# Side-chain swaps in a minibinder against a Myxococcales DUF4177 protein

Target, a DUF4177 domain-containing protein from a Myxococcales bacterium (possibly one domain of it): MAHYVYKLVPAQTFASNWDERPTATEQLERFLAGEGEAGWHYPAEAVTIKIWATGSGERHKHASLAPAHGGTHILATKRLR

Starting binder, 80 residues: GSAEVYEESENGIRIEVRKEGDKVQIDVRIKKGLVGLTPEDLDEIFDVLFEIADKFMDNPEADLSDLFEKVTRLLERFMR

Co-folded model of the target and the binder:
């Protein structure tokens, strides 16, 4: 018989300037990779990717992972067997 | 001045480009799960977004259709 555990994960937001490490891309990837290695499955969620740039050369990346329905938490699941 | 452009695909990808003064902001919302993304894939997507921003900053009436399609195709490879 399959056993599942659940957790409520707050919506995740990652931001960086383009020259900062870890970048927003690396932060999001690291988060998802760590969760996957721990066995957590995230259902289909709304992903927001945002950038802004100025004429003076400032550049910012922003990524977030949030529930598609506008809630504040994602229900993640993990199968133990 | 200000300007904005909006694009929405049937696959649940929404792109909005806004310019206010010398600042351009691009928001991409994806209503589906993404599988198999790598840092290199995300960096490629961001690079295209900054290309859109640069073009829109220089000319808010520029034709962005090819670049919107490129971003959409890159994202669609990872959508479930």
């Amino acid at each position: 018989m399959a056993h599942y555990v659940y957790k409520l994960v707050p919506a995740q937001t990652f931001a960086s300037n383009w020259d900062e490490r870890p970048t927003a891309t690396e932060q999001l990837e690291r988060f998802l990779a760590g969760e996957g290695e721990a066995g957590w499955h995230y259902p289909a969620e709304a992903v927001t990717i945002k950038i802004w740039a100025t004429g003076s050369g400032e550049r910012h990346k922003h990524a977030s992972l949030a529930p598609a329905h506008g809630g504040t938490h994602i229900l993640a699941t993990k199968r133990l067997r | 001045g200000s300007a904005e452009v909006y694009e929405e695909s049937e696959n649940g990808i929404r792109i909005e480009v806004r310019k206010e003064g010398d600042k351009v902001q691009i928001d991409v919302r994806i209503k589906k799960g993404l599988v198999g993304l790598t840092p290199e894939d995300l960096d490629e997507i961001f690079d295209v977004l900054f290309e859109i921003a640069d073009k829109f900053m220089d000319n808010p009436e520029a034709d962005l259709s090819d670049l919107f399609e490129k971003v959409t195709r890159l994202l669609e490879r990872f959508m479930r």

The site centered on a target strand running from Val47 to Thr54. The binder's third strand paired with it through backbone hydrogen bonds. The binder's first helix covered target Ile49 and Ile51, reaching target Thr25 and Glu29 at one end and Arg59 at the other.

All structures and binding outcomes here were computed, and none were measured. Each mutant was made from the best design up to that point, called the parent. Swaps always refer to binder residues.

## Ile26Val and Phe46Met

Binder Ile26, in the third strand, lay against target Ile51 and shared a backbone hydrogen bond with it. Binder Phe46, in the first helix, sat among target Thr25, Ile49, Ile51 and Lys61. Relative to the starting design, the pair was predicted to strongly favor complex formation, and this mutant became the parent.

Both new residues kept the old partners. Binder Ile45 and Leu49 now reached target Ile49, while binder Phe50 left target Ala53. The smaller valine and flexible methionine may have let the helix settle closer to the strand.

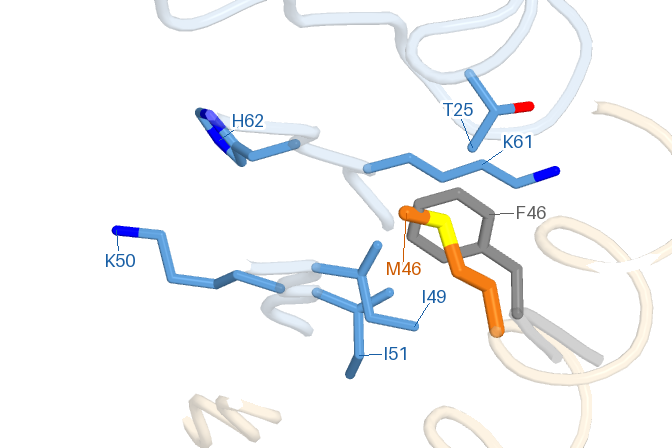
Phe46Met, with the old side chain gray, the new one orange, and target residues including Thr25, Ile49, Ile51 and Lys61 blue. Only one of the repeated predictions is pictured each time, with dashes for its possible hydrogen bonds; only those that persist from model to model count as bonds in the text.

## Asp22Gly and Leu49Ile

Binder Asp22, in a loop, made a backbone hydrogen bond with target Gly55, and helical Leu49 covered target Ile49 and Ile51. Introducing both swaps gave much looser predicted binding, so neither was kept.

The mutant could not be placed reliably on the target, leaving no contacts to explain the result. Glycine can loosen a loop, and isoleucine suits helices less well than leucine, so either might have contributed.

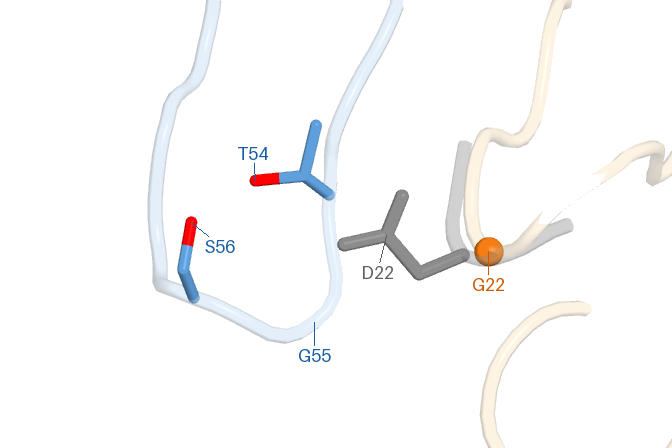
Asp22Gly, overlaid on the parent's pose, near target Thr54, Gly55 and Ser56.

## Val28Lys and Lys31Arg

Binder Val28 met target Ile49 through both backbone and side chain, while the loop residue Lys31 only grazed target Glu45. The pair was evaluated for its effect on binding, and the computed call was strongly unfavorable. The parent stayed.

No dependable complex emerged. Lysine to arginine is conservative, so the likelier cause was the new charge beside hydrophobic target Ile49.

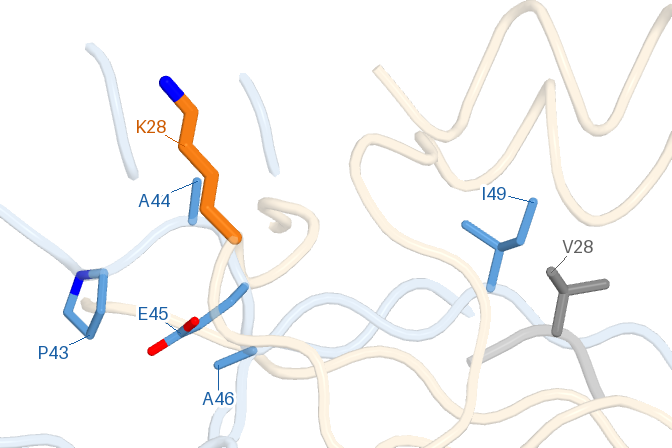
Val28Lys, overlaid on the parent's pose, with target Ala44, Glu45, Ala46 and Ile49.

## Val28Ile

This swap added one carbon to binder Val28, the strand partner of target Ile49. Against the target, the Ile28 form was predicted to perform on a par with the parent, and it was not carried forward.

The backbone bond survived, but the side-chain contact with target Ile49 disappeared, as did the packing of binder Asp43 against target Thr25. Another branched hydrophobic residue apparently sufficed to preserve the strand pairing.

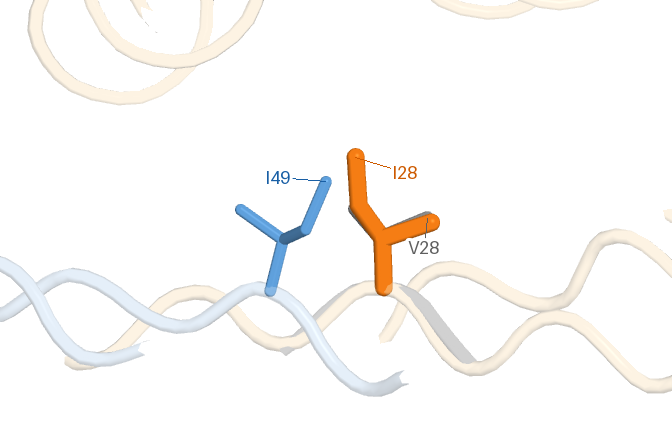
Val28Ile beside target Ile49.

## Asp22Gly and Leu42Glu

Binder Asp22 bonded to the backbone of target Gly55, and helical Leu42 rested on target Thr25 and Ile49. Relative to the parent, the swaps seemed to strongly disfavor the modelled complex, and both were dropped.

Gly22 kept its backbone bond. Glu42 made hydrogen bonds to target Thr23 and Thr25 and a salt bridge to Lys61, but sat near the negative target Glu26. Binder positions 28 and 42 lost target Ile49, and binder Pro39 lost its packing on target Thr25 and Glu26. The new polar bonds probably could not repay the repulsion and lost hydrophobic cover, though the glycine may also have had a cost.

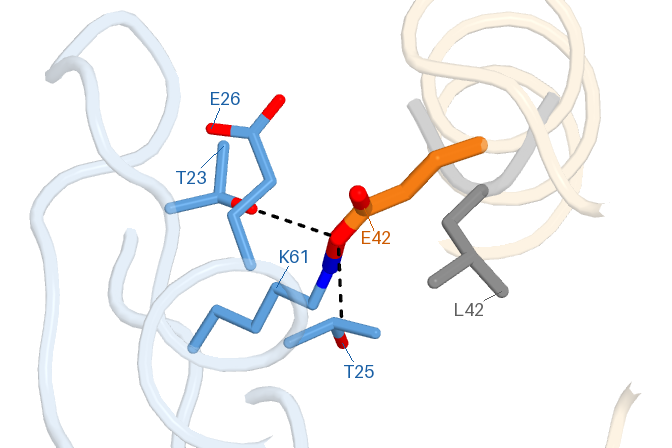
Leu42Glu, with the parent overlaid on the new pose, among target Thr23, Thr25, Glu26 and Lys61.

## Asp22Gln and Ala53Val

Binder Asp22 paired with target Gly55, while binder Ala53, in the helix, lightly brushed target Ile51 and the target's own Ala53. With these swaps, predicted binding became far looser, and the parent was retained.

The binder's placement was too uncertain to show why. Valine might have crowded the helix against the strand, or the loop might have depended on aspartate.

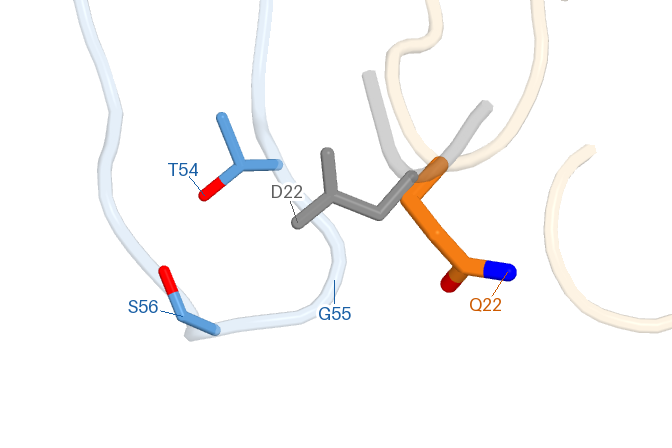
Asp22Gln near target Thr54, Gly55 and Ser56.

## Pro39Ala

Binder Pro39, early in the first helix, touched target Thr25, Glu26 and Glu29, and its backbone hydrogen-bonded to that threonine. The computed call on alanine here was favorable, and the mutant became the parent.

Ala39 kept those contacts and added a backbone hydrogen bond to target Glu29. Proline has no amide hydrogen to donate, so supplying one beside a glutamate plausibly explained the gain.

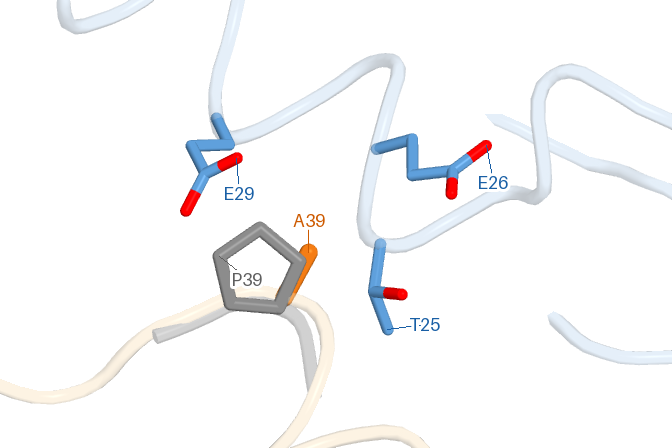
Pro39Ala with target Thr25, Glu26 and Glu29.

## Lys31Pro and Asp43Tyr

Binder Lys31 hardly reached target Glu45. Binder Asp43, in the helix, hydrogen-bonded to target Thr23 and Thr25 and formed a salt bridge with target Lys61. The double mutant was predicted to perform far worse than the parent and was set aside.

There was no trustworthy pose to inspect. Tyrosine would forfeit the salt bridge and add bulk, while proline could have distorted the loop.

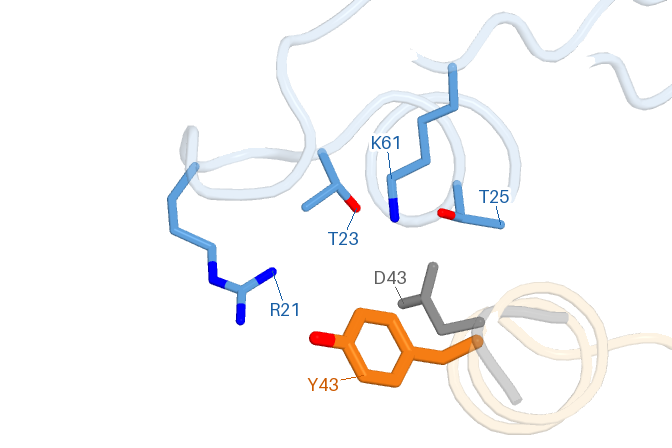
Asp43Tyr with target Arg21, Thr23, Thr25 and Lys61.

## Met46Phe

This swap restored the starting residue at binder position 46, where methionine touched target Thr25, Ile49, Ile51 and Lys61. Relative to the parent, it was predicted to heavily disfavor complex formation, so Met46 stayed.

Phe46 missed target Thr25. Binder Arg29 gained target Ala46, but binder Val28 and Leu34 came off target Ile49 and Val47, and binder Ala39 lost its bond to target Thr25. This single swap showed that methionine itself mattered, probably because the rigid ring displaced the surrounding interface.

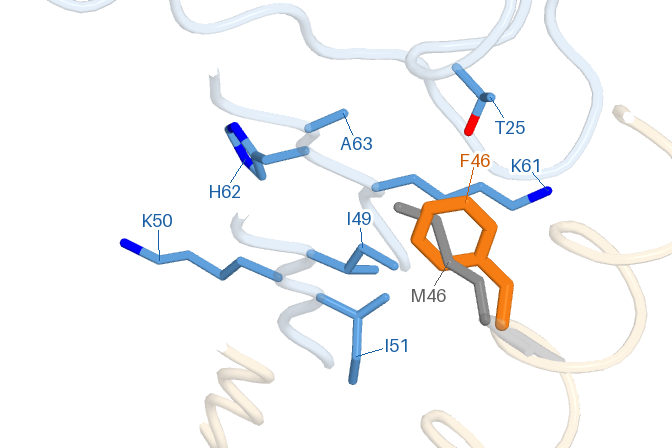
Met46Phe among target Thr25, Ile49, Ile51 and Lys61.

## Asp27Asn and Phe50Arg

Binder Asp27 lay against target Lys50, and helical Phe50 contacted target Trp18, Ile51, Arg59 and Lys61. Introducing both swaps left predicted binding about steady, and the parent was unchanged.

Asn27 still touched target Lys50. Arg50 kept only target Trp18 and the like-charged Arg59, and binder Lys23 and Met46 lost target Thr54 and Thr25, respectively. Binder Arg29 gained a hydrogen bond to the backbone of target Ala68, but the contacts did not clearly explain the tolerance.

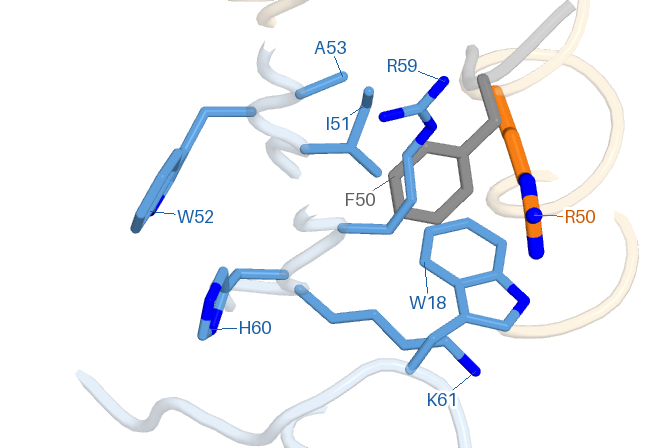
Phe50Arg with target Trp18, Ile51, Arg59 and Lys61.

## Val26Ile and Met46Phe

Both swaps restored starting residues. Binder Val26 sat on target Ile51, and binder Met46 spanned target Thr25, Ile49, Ile51 and Lys61. Evaluated for binding, the pair drew a strongly unfavorable prediction and was discarded.

Ile26 made the same contacts as valine. Phe46 again missed target Thr25, with the same losses at binder Val28, Leu34 and Ala39. Phenylalanine alone therefore seemed enough to account for the decline.

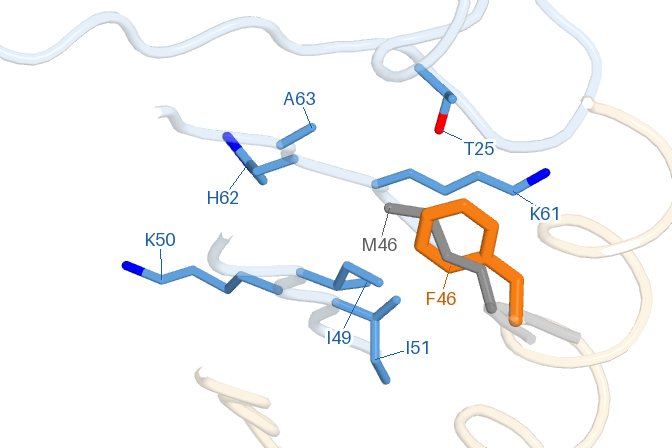
Met46Phe in the double mutant, with target Thr25, Ile49, Ile51 and Lys61.

## Leu34Gly and Ala39Val

Binder Leu34, in a loop, covered target Val47, while the backbone of binder Ala39 bonded to target Thr25 and Glu29. This form performed worse than the parent in the prediction and was not kept.

Gly34 scarcely reached target Val47. Val39 held target Glu26 and Glu29 but lost Thr25, and binder Asp43 lost its bond to target Thr23 and its salt bridge. The branched valine may have shifted the start of the helix, though its effect could not be separated from the glycine's.

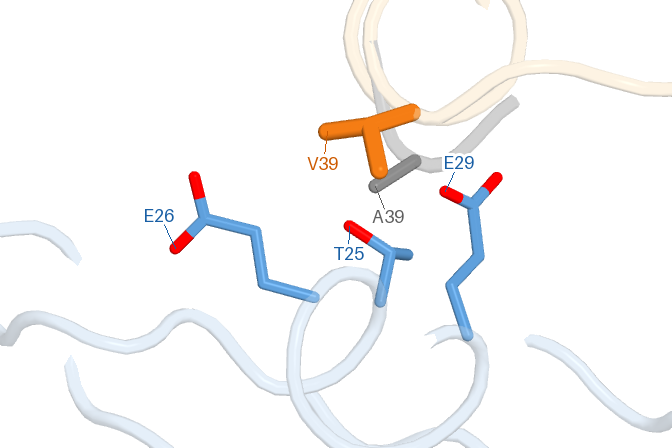
Ala39Val beside target Thr25, Glu26 and Glu29.

## Met46Ile and Met57Phe

Binder Met46 touched target Thr25, Ile49, Ile51 and Lys61, and Met57, farther along the same helix, lay on target Ala53 and Thr54. Relative to the parent, the pair was predicted to disfavor complex formation, and both methionines stayed.

Ile46 lost target Thr25, and Phe57 moved to target Gly55. Binder Phe50 gained target Ala53, but binder Val28, Ala39 and Asp43 gave up contacts. The resemblance to the Phe46 mutants suggested that position 46 suited a flexible, unbranched chain, although Phe57 may have shared the blame.

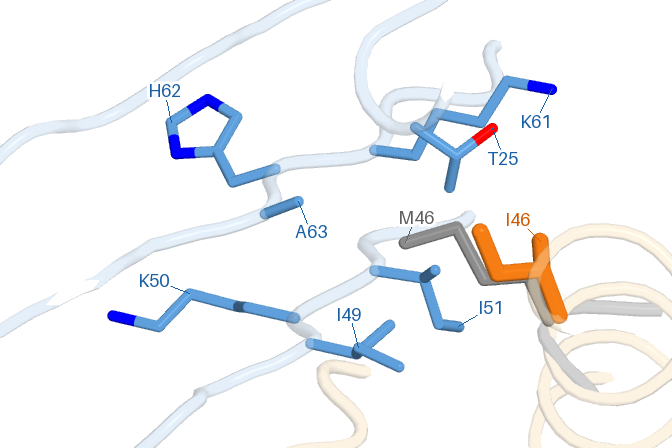
Met46Ile among target Thr25, Ile49, Ile51 and Lys61.

## Val26Leu and Asp43Leu

Binder Val26 paired with target Ile51, and binder Asp43 linked target Thr23, Thr25 and Lys61. With two leucines introduced, expected binding was much looser, and the parent stood.

No reliable arrangement of the chains was found. Leucine cannot make aspartate's side-chain bonds, and both mutants lacking Asp43 had fared badly. That pointed to position 43, though each carried a second swap.

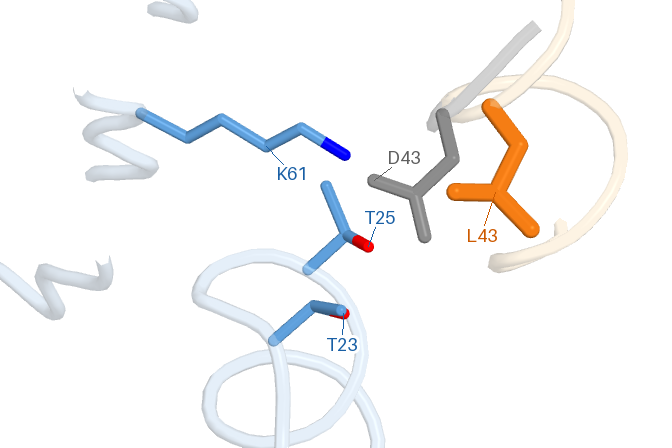
Asp43Leu, overlaid on the parent's pose, with target Thr23, Thr25 and Lys61.

## Leu34Glu

This swap put a charge on the binder loop where Leu34 touched target Val47. The computed call on binding was neutral, and leucine was retained.

Glu34 had no consistent target partner, but binder Lys32 gained packing and a backbone hydrogen bond with target Glu45. The loop apparently traded one attachment for another.

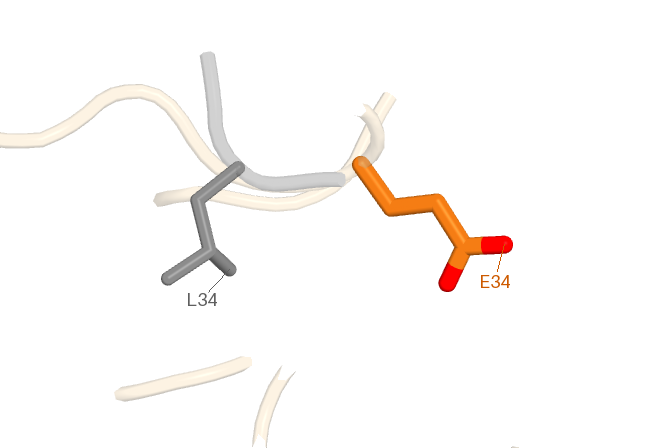
Leu34Glu, with the parent overlaid on the new pose and no target residue near enough to draw.

## Ile30Val and Leu37Phe

Binder Ile30 made a backbone hydrogen bond with target Val47, while the loop residue Leu37 had no persistent target contact. Against the target, this form was predicted to perform better than the parent, and both swaps were kept.

Val30 no longer held the target steadily, but Phe37 settled on target Val47. Binder Leu34 left that valine and formed a backbone bond with target Ala44. Binder Asp22 gained target Thr54, while binder Leu42 lost target Ile49. The ring may have taken over the hydrophobic contact and freed the loop, but neither swap was tested alone.

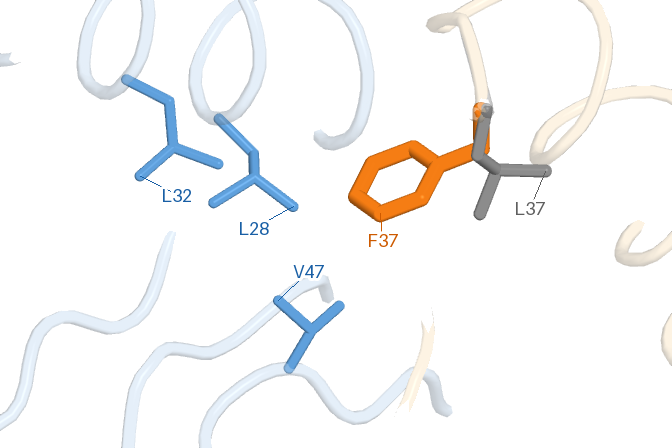
Leu37Phe with target Leu28, Leu32 and Val47.

## The final design and what the target wants

That last mutant was the best overall and was predicted to be far better than the start. It carried Ile26Val, Ile30Val, Leu37Phe, Pro39Ala and Phe46Met.

Final binder: GSAEVYEESENGIRIEVRKEGDKVQVDVRVKKGLVGFTAEDLDEIMDVLFEIADKFMDNPEADLSDLFEKVTRLLERFMR

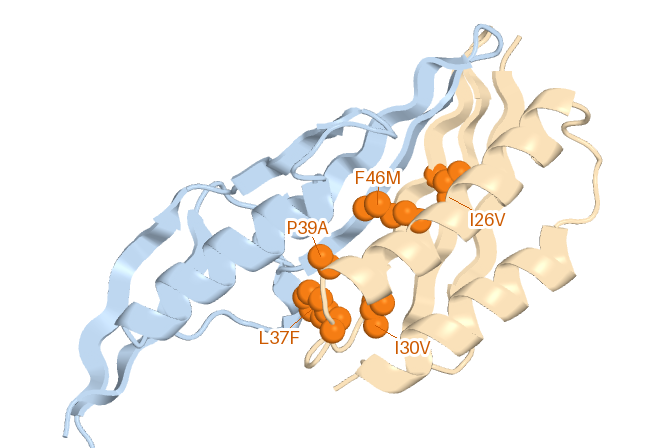
The final complex, with the target pale blue, the binder pale orange and side chains that differ from the start as orange spheres.

The predictions favored a binder strand whose positions 24, 26 and 28 paired with target Ala53, Ile51 and Ile49. Valines served there, and isoleucine was tolerated at 28. Over this strand they favored a hydrophobic helix face of binder Ile45, Met46 and Leu49, with the clearest evidence for flexible methionine at 46.

Near the start of the helix, they favored alanine at binder 39, small and able to offer a backbone amide to target Glu29. Paired swaps gave less direct support for binder Leu42, for Asp43 facing target Thr23, Thr25 and Lys61, and for Phe37 over target Val47 together with Val30. Binder positions 27, 34 and 50 accepted the polar replacements tried.

The clearest thing to avoid was phenylalanine at binder 46. The predictions also disfavored mutants with a charge at 28 or 42, or without aspartate at 22 or 43, although each of those changes came with a second swap.